Student: A tryptophan on a strand of the bacterial transcription factor FapR stands out in this site, with both a helix and a strand of a 64-residue minibinder against it. Here are the sequences.

Target: MRAKKRQRQSELQSLLDDNPFLTDQELAERFAVSIQTIRLDRMELGIPELRERVKMVANDAYAKIKSLGEEELIGDLWQFEPEVRGVSTLDATMEMIYEKTMTVRAEHIFAQANSLAVFMANSSEAITVGASVQFLRPVYAGERLVCTAAIVKREEKRIHMDVTTTSTDSLVFSGKFILGISV

Starting binder: MSKEEDKELIRYLFKFARANQVNPEIVSPEQLLKMIKALNKELSYYEIEGKEENGKVKVKVKER

Backbone model:
């Protein structure tokens, strides 16, 4: 409980302020102490573990872009190649079903596709101005929908995208989207 | 750590990646790559490939 401990804790706080993603192992190595010592230091300083720090930093950053009017993606991203393509998944739930046929309502399939296309346009003013789509087979609850949006052509005020959705290796949706980006 | 707990962190990764895409002054490429490096050490069930090209970061996730 000496000046060495207080100095280490001050430096630890500074390091984590600069890079919140440093692991306990990396910190232990830098200070030549045990991982348990680093954990105790973090607890005394009120600094959460790495997984929680990741969630907090990501949420803070995301909140800033949402205040700029960015819409949420429907589904979860799994691949993102800026200006090229993105891949998202959506697990079909019973809430998405038209009960008389027990099939996923087409609006959910379209919403996943359209939200991914808008996401790929990377503009707060992006708006879908046209889409030519086909719903190629019924989809049922419990299916995982894998949606790929690929930029085919970028013009001054238009982006053309091919969007396809598969489930269990079969095509369920295909669309050609045109987004306006200078409205 | 369960596969589902790792999957939850992947969702946060893509929130951060989205912020980088929308405004690099909010999340820089370097900050996103630092998060990816830390997550690759932390996750048991997933591996993240992150690569900077032309000031943009390409992110791909794959099951281990």

How does the rest fit?

Tutor: The binder's second strand pairs with the target's backbone at that tryptophan, Trp78, and at Phe80, while its two helices lie against the target's helices. Every structure and binding effect here is a computed estimate, still needing experimental confirmation.

Student: The first step is Arg11Pro + Leu39Arg. Binder Arg11 forms a salt bridge with target Asp76, and Leu39 rests on target Val54. Should I expect a boost in binding?

Tutor: No, expect a decline. Pro11 has no lasting target contact, and Arg39 still meets Val54 but sits near the target's positive Arg51. Charge repulsion, the lost bridge or proline disturbing the first helix could each be responsible.

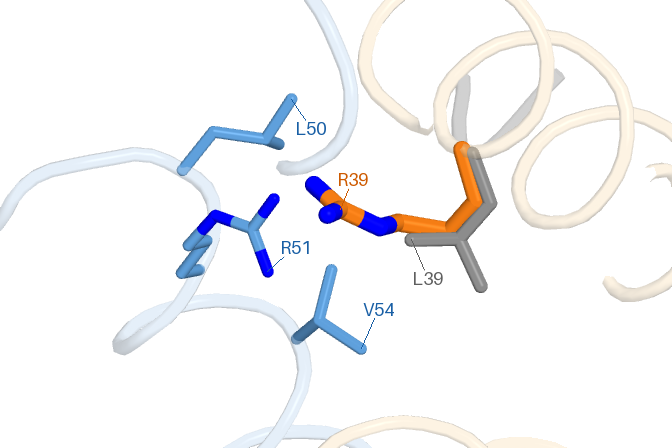
Leu39Arg beside target Leu50, Arg51 and Val54, with the old side chain gray, the new one orange and target residues blue. The close-ups each come from a single predicted structure, whose polar contacts are dashed; the text follows the consensus of the predictions, so the two can differ.

Student: Binder Val22 touches target Ile65. Would Val22Leu count as affinity maturation?

Tutor: No, predicted affinity stays flat. Leucine also reaches target Leu68 and Asn122, but binder Ala19 loses Ile65 and Arg18 shifts its hydrogen bonds, so the changes may cancel. We keep the starting design.

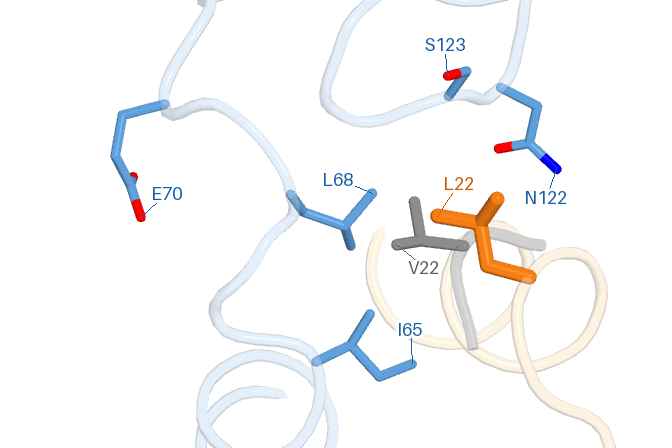
Val22Leu with target Ile65, Leu68 and Asn122.

Student: Binder Arg18 lies against target Tyr62, Ile65 and Phe119, pairs with Glu70 and hydrogen-bonds to the Phe119 backbone. Is Arg18Ile an improvement or a regression?

Tutor: Neither; it is predicted to perform on par. Isoleucine keeps Tyr62 and Phe119 without the polar bonds, suggesting that covering these rings matters more than charge.

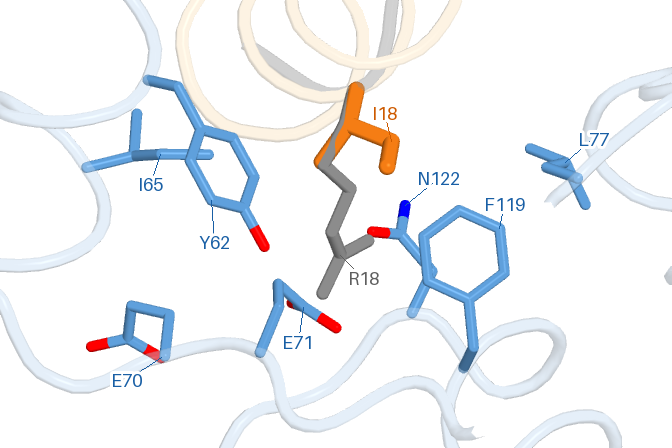
Arg18Ile with target Tyr62, Ile65, Glu70 and Phe119.

Student: Binder Val59 shares a backbone hydrogen bond with target Phe80. How should Val59Leu rank against the running best?

Tutor: Level with it in predicted binding. That bond survives, as it can with many side chains, although the neighboring one between binder Val61 and target Trp78 goes. Valine stays.

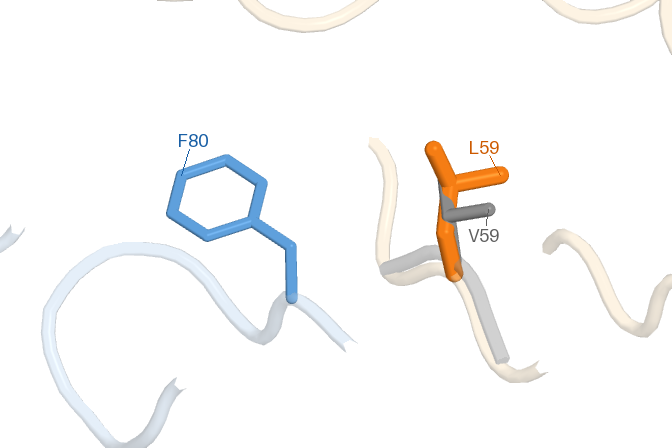
Val59Leu next to target Phe80.

Student: Should I expect Val59Ile, at that same backbone pairing, to boost binding?

Tutor: Yes, a boost is likely, and this becomes the running best. The contacts are unchanged and don't explain it. Isoleucine combines leucine's size with valine's strand-favoring branch near the backbone, which may steady the paired strand.

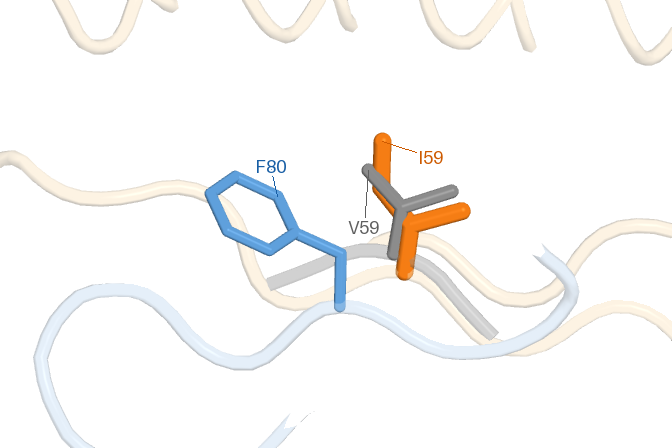
Val59Ile next to target Phe80.

Student: Binder Ile10 touches target Trp78, and Lys58 now forms a salt bridge with target Glu81. Would Ile10Phe + Lys58Ile mature affinity?

Tutor: Yes, the prediction is that it does, so both carry forward. Phe10 lies on Trp78, Ile58 touches Glu81 without the charge pairing, and binder Ala17 gains target Phe80. Ring-to-ring packing or another strand-favoring residue could help, but the credit cannot be divided.

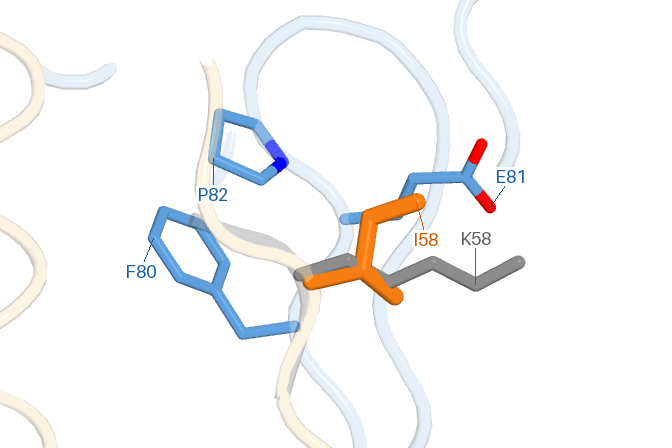
Lys58Ile with target Phe80, Glu81 and Pro82.

Student: Back to binder Leu39, on target Val54. Is Leu39Trp an improvement or a regression?

Tutor: A large predicted regression. Tryptophan reaches no new partner, while binder Leu9 loses target Lys55. The bulky ring probably crowds the helices; the earlier arginine may have been oversized too.

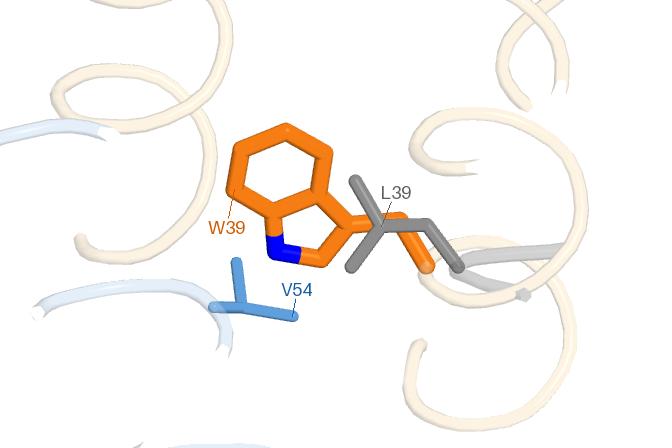
Leu39Trp against target Val54.

Student: Nearby, binder Met35 contacts target Phe21 and Val54. Where should Met35Trp rank?

Tutor: Far below the running best in modelled binding. Trp35 keeps Phe21 but loses Val54, and binder Ala38 comes away from target Leu50. A flexible methionine seems to fit this greasy patch where a rigid double ring cannot.

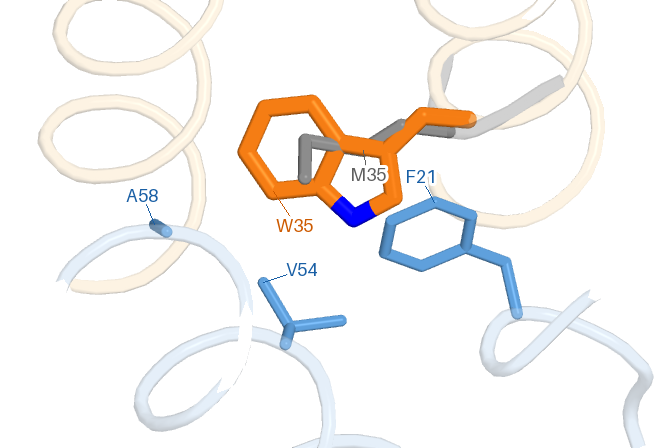
Met35Trp with target Phe21, Val54 and Ala58.

Student: Binder Lys7 and Lys41 form salt bridges with target Asp76 and Glu26, respectively. Should Lys7Arg + Lys41Gln boost binding?

Tutor: No, expect no change. Arg7 leaves Asp76 and sits near the target's like-charged Arg144, while Gln41 hydrogen-bonds to Glu26 and touches target Thr23. Either these bridges contribute little or the effects offset each other. Both lysines remain.

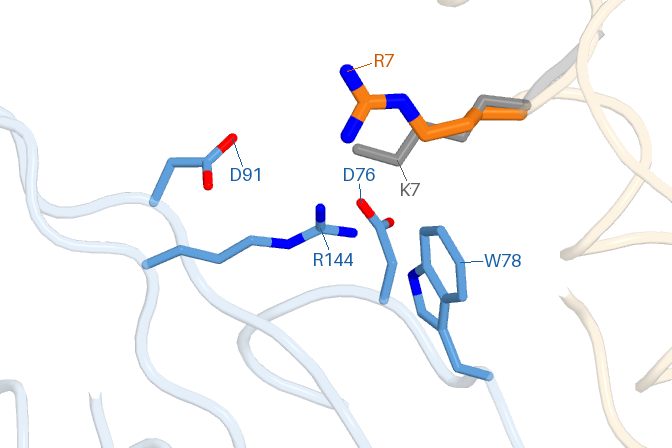
Lys7Arg with target Asp76, Trp78 and Arg144.

Student: Binder Arg18 now touches target Tyr62, Leu68 and Phe119, and bonds with Glu71 and Asn122. Ile58 touches target Glu81. Would Arg18Tyr + Ile58Thr mature affinity?

Tutor: No, it erodes predicted affinity. Tyr18 keeps Tyr62 and Phe119, and trades the other partners for target Ile65 and a hydrogen bond to the Ser123 backbone. Thr58 still meets Glu81. Since isoleucine was tolerated at 18, lost charge alone is an unconvincing explanation; the ring's bulk or the more polar threonine may matter.

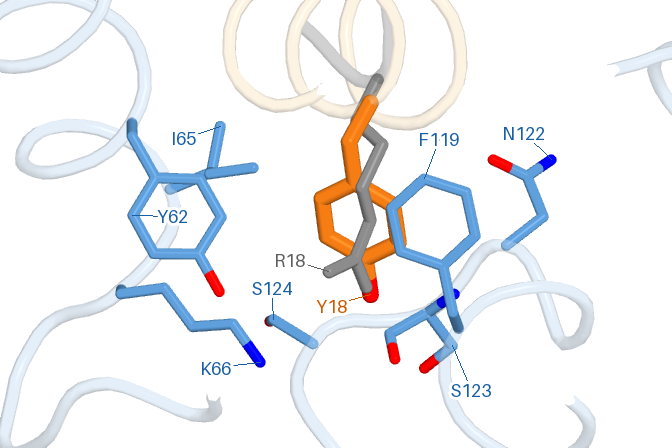
Arg18Tyr with target Tyr62, Ile65, Phe119 and Ser123.

Student: Binder Tyr12 covers target Lys55, Ala58 and Asn59, while Phe14 meets target Leu77, Trp78 and Phe80. Is Tyr12Val + Phe14Val an improvement or a regression?

Tutor: A severe regression, by the prediction. Val12 touches only target Val54 and Lys55. Val14 sits by target Leu73, Leu77 and Phe119, losing both Trp78 and Phe80, and binder Phe10 also leaves Trp78. Valines probably cannot fill the space the rings occupied, and they suit helices poorly. Which replacement costs more is unknown.

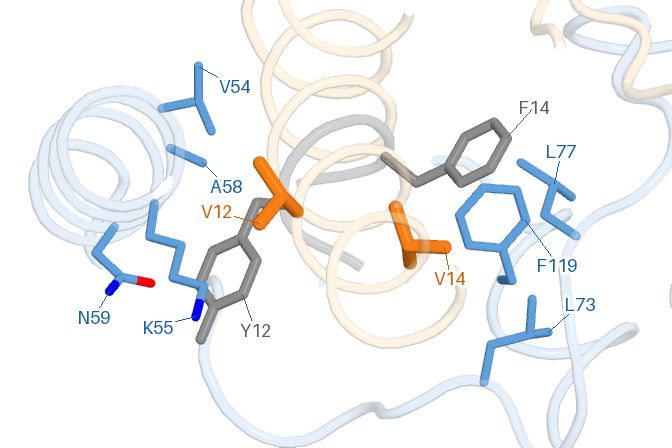
Tyr12Val + Phe14Val with target Val54, Lys55, Leu73, Leu77 and Phe119.

Student: Binder Gln21 touches target Pro82 and hydrogen-bonds to Glu83 and Asn122, and Val22 contacts target Ile65 and Leu68. How should Gln21Ala + Val22Ala rank?

Tutor: Above the running best in predicted binding, so we adopt both. Ala21 gives up the hydrogen bonds and nestles against target Phe80 and Pro82, Ala22 keeps valine's partners, and binder Asn23 gains Ile65. Together, these small, helix-favoring residues may let the helix end settle closer.

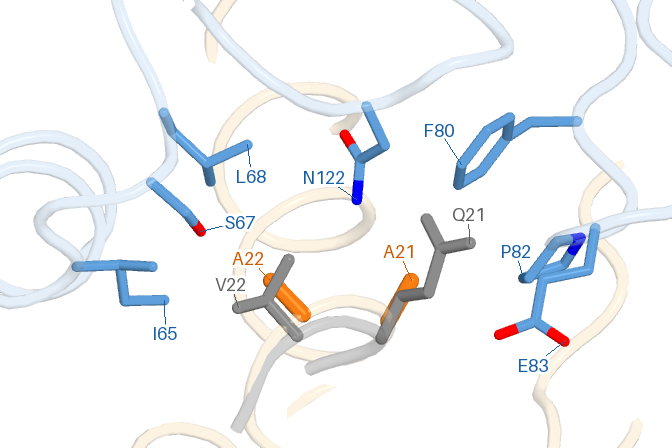
Gln21Ala + Val22Ala with target Ile65, Leu68, Phe80, Pro82 and Glu83.

Student: Binder Ala17 touches target Phe80, and Ala38 touches target Phe21 and Leu50. Should I expect Ala17Ile + Ala38Leu to boost binding?

Tutor: No, expect a steep decline. Ile17 keeps Phe80 and Leu38 adds target Val54, but the binder's first helix loses contacts with target Arg51 and Lys55, including the salt bridge from binder Asp6. Extra bulk at either position may wedge the surfaces apart.

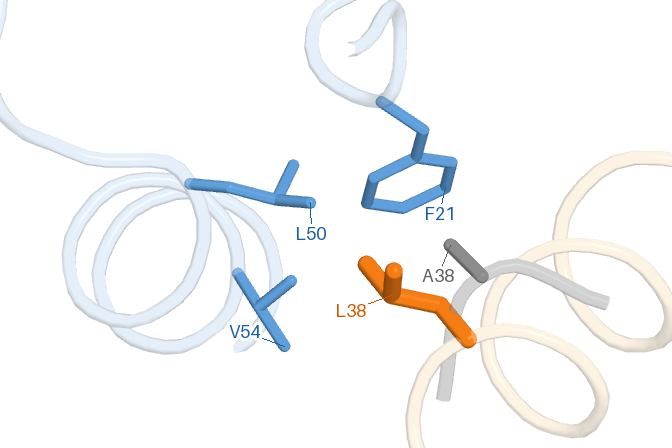
Ala38Leu with target Phe21, Leu50 and Val54.

Student: Binder Lys56 lies on target Pro82 and pairs with Glu83, while Glu63 touches target Trp78. Would Lys56Leu + Glu63Asn be affinity-maturing?

Tutor: No, computed affinity holds steady. Leu56 keeps Pro82 without the salt bridge, and Asn63 only grazes Trp78. These outer strand positions seem to contribute little, and neither replacement is kept.

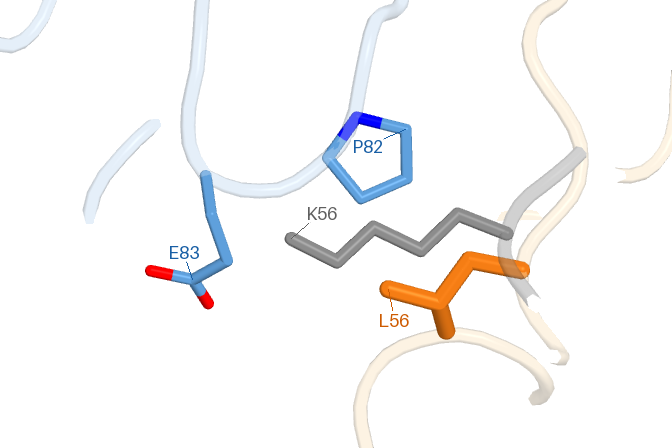
Lys56Leu with target Pro82 and Glu83.

Student: Binder Ala38 still faces target Phe21 and Leu50, and Val61 meets target Trp78 through both side chain and backbone. Is Ala38Met + Val61Phe an improvement or a regression?

Tutor: A predicted regression. Met38 adds target Val54 and Phe61 keeps valine's contacts, yet the first helix again loses links to target Arg51 and Lys55. That echoes the leucine variant and hints at crowding at 38, though neither step isolates that position.

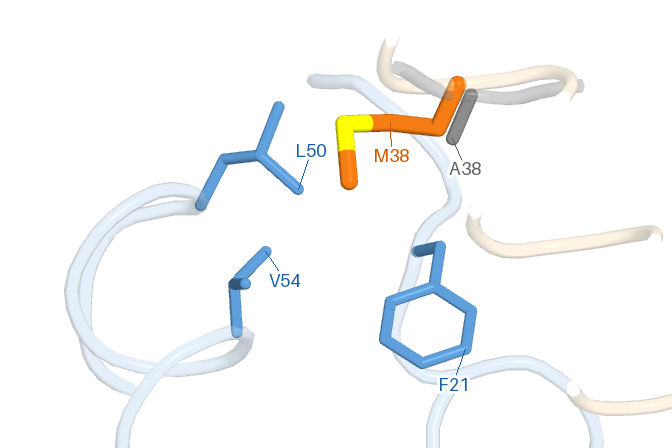
Ala38Met with target Phe21, Leu50 and Val54.

Student: Binder Ile59 pairs with the backbone of target Phe80, and Lys60 lies along target Gln79. Where should Ile59Phe + Lys60His rank?

Tutor: Below the running best, according to the prediction. Phe59 keeps the pairing and adds side-chain contact with target Leu77 and Phe80, and His60 hydrogen-bonds to Gln79. But binder Phe14 loses Phe80, and Phe10 loses target Trp78. The new phenyl ring may displace those already there, though histidine could share the blame.

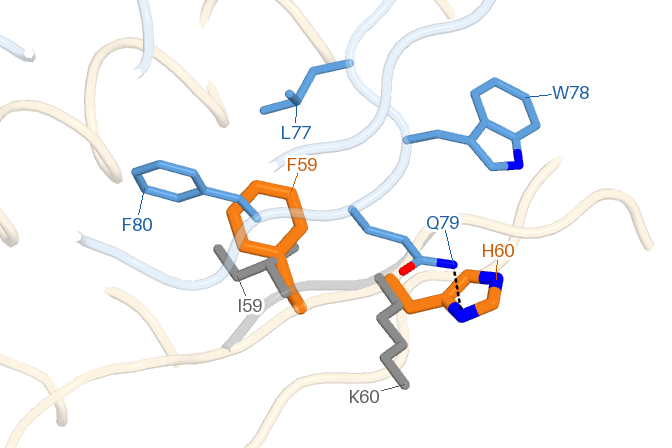
Ile59Phe + Lys60His with target Leu77, Trp78, Gln79 and Phe80.

Student: Should I expect Ala17Met alone, where the binder's alanine meets target Phe80, to boost binding?

Tutor: No, a large drop is predicted. Methionine still touches Phe80, but binder Ala21 no longer does, and Leu9 loses target Lys55. Taken with the isoleucine variant, this suggests there is room for little more than a methyl group.

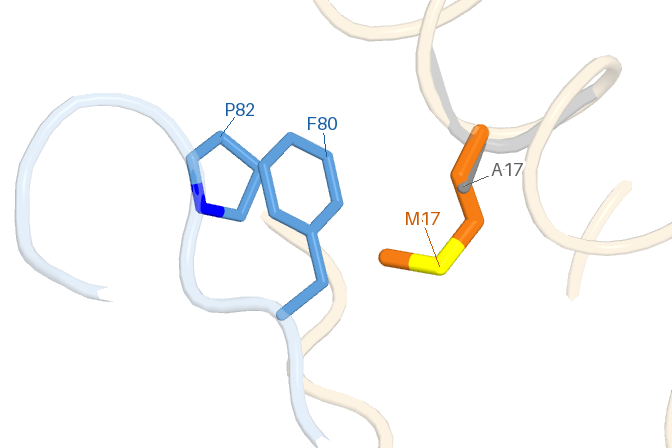
Ala17Met with target Phe80 and Pro82.

Student: Binder Asn23, in a loop, touches target Ile65. Would Asn23Gln mature affinity?

Tutor: No, predicted affinity is about the same. Glutamine keeps Ile65, while binder Ala22 and Ile26 lose it. The longer amide appears to add nothing useful, so asparagine stays.

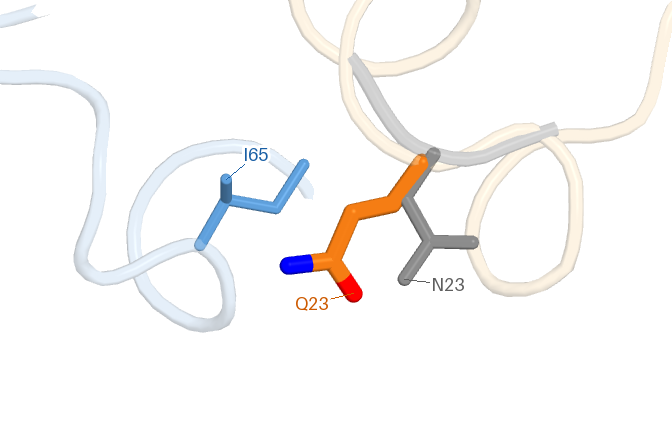
Asn23Gln beside target Ile65.

Student: Which design is best overall?

Tutor: The one carrying Ile10Phe + Gln21Ala + Val22Ala + Lys58Ile + Val59Ile. It is predicted to bind far better than the start, with a confidently modelled interface.

Its sequence is: MSKEEDKELFRYLFKFARANAANPEIVSPEQLLKMIKALNKELSYYEIEGKEENGKVIIKVKER

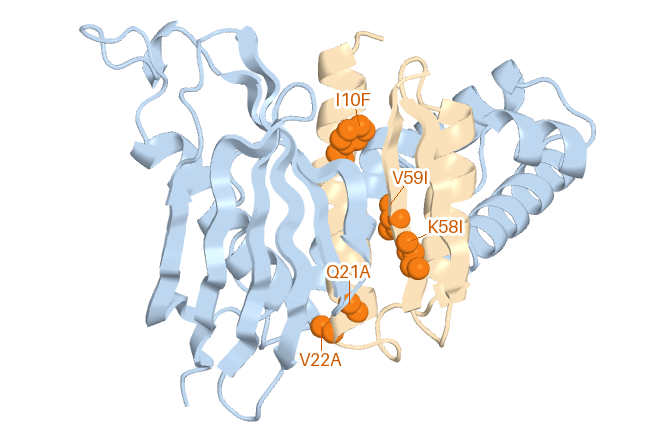
The final complex, with the target pale blue, the binder pale orange and side chains that differ from the start as orange spheres.

Student: So what does this target want from a binder?

Tutor: The predictions favor a strand paired with target Trp78 and Phe80 through binder positions 61 and 59. Isoleucine is the preferred residue tried at 59, and valine is retained at 61.

On the first helix, they favor aromatic rings: binder Phe14 on target Leu77, Trp78 and Phe80, and Tyr12 across target Lys55, Ala58 and Asn59. Phe10 on Trp78 is favored together with Ile58. Binder Phe16 also lies against the target's helical face, but is never varied. Near target Phe80, Pro82 and Ile65, small is favored: alanine at binder 17, and the alanine pair at 21 and 22.

On the second helix, they favor moderate or small nonpolar side chains against target Phe21, Leu50 and Val54: binder Met35, Leu39 and probably Ala38.

They argue against tryptophan at 35 or 39, enlarging 17, and shrinking 12 and 14 together. Proline within the first helix and positive charge beside target Arg51 are also suspect, though tried only jointly. Several salt bridges can go at little predicted cost, and an added contact is no guarantee of progress when its bulk disturbs the packing nearby.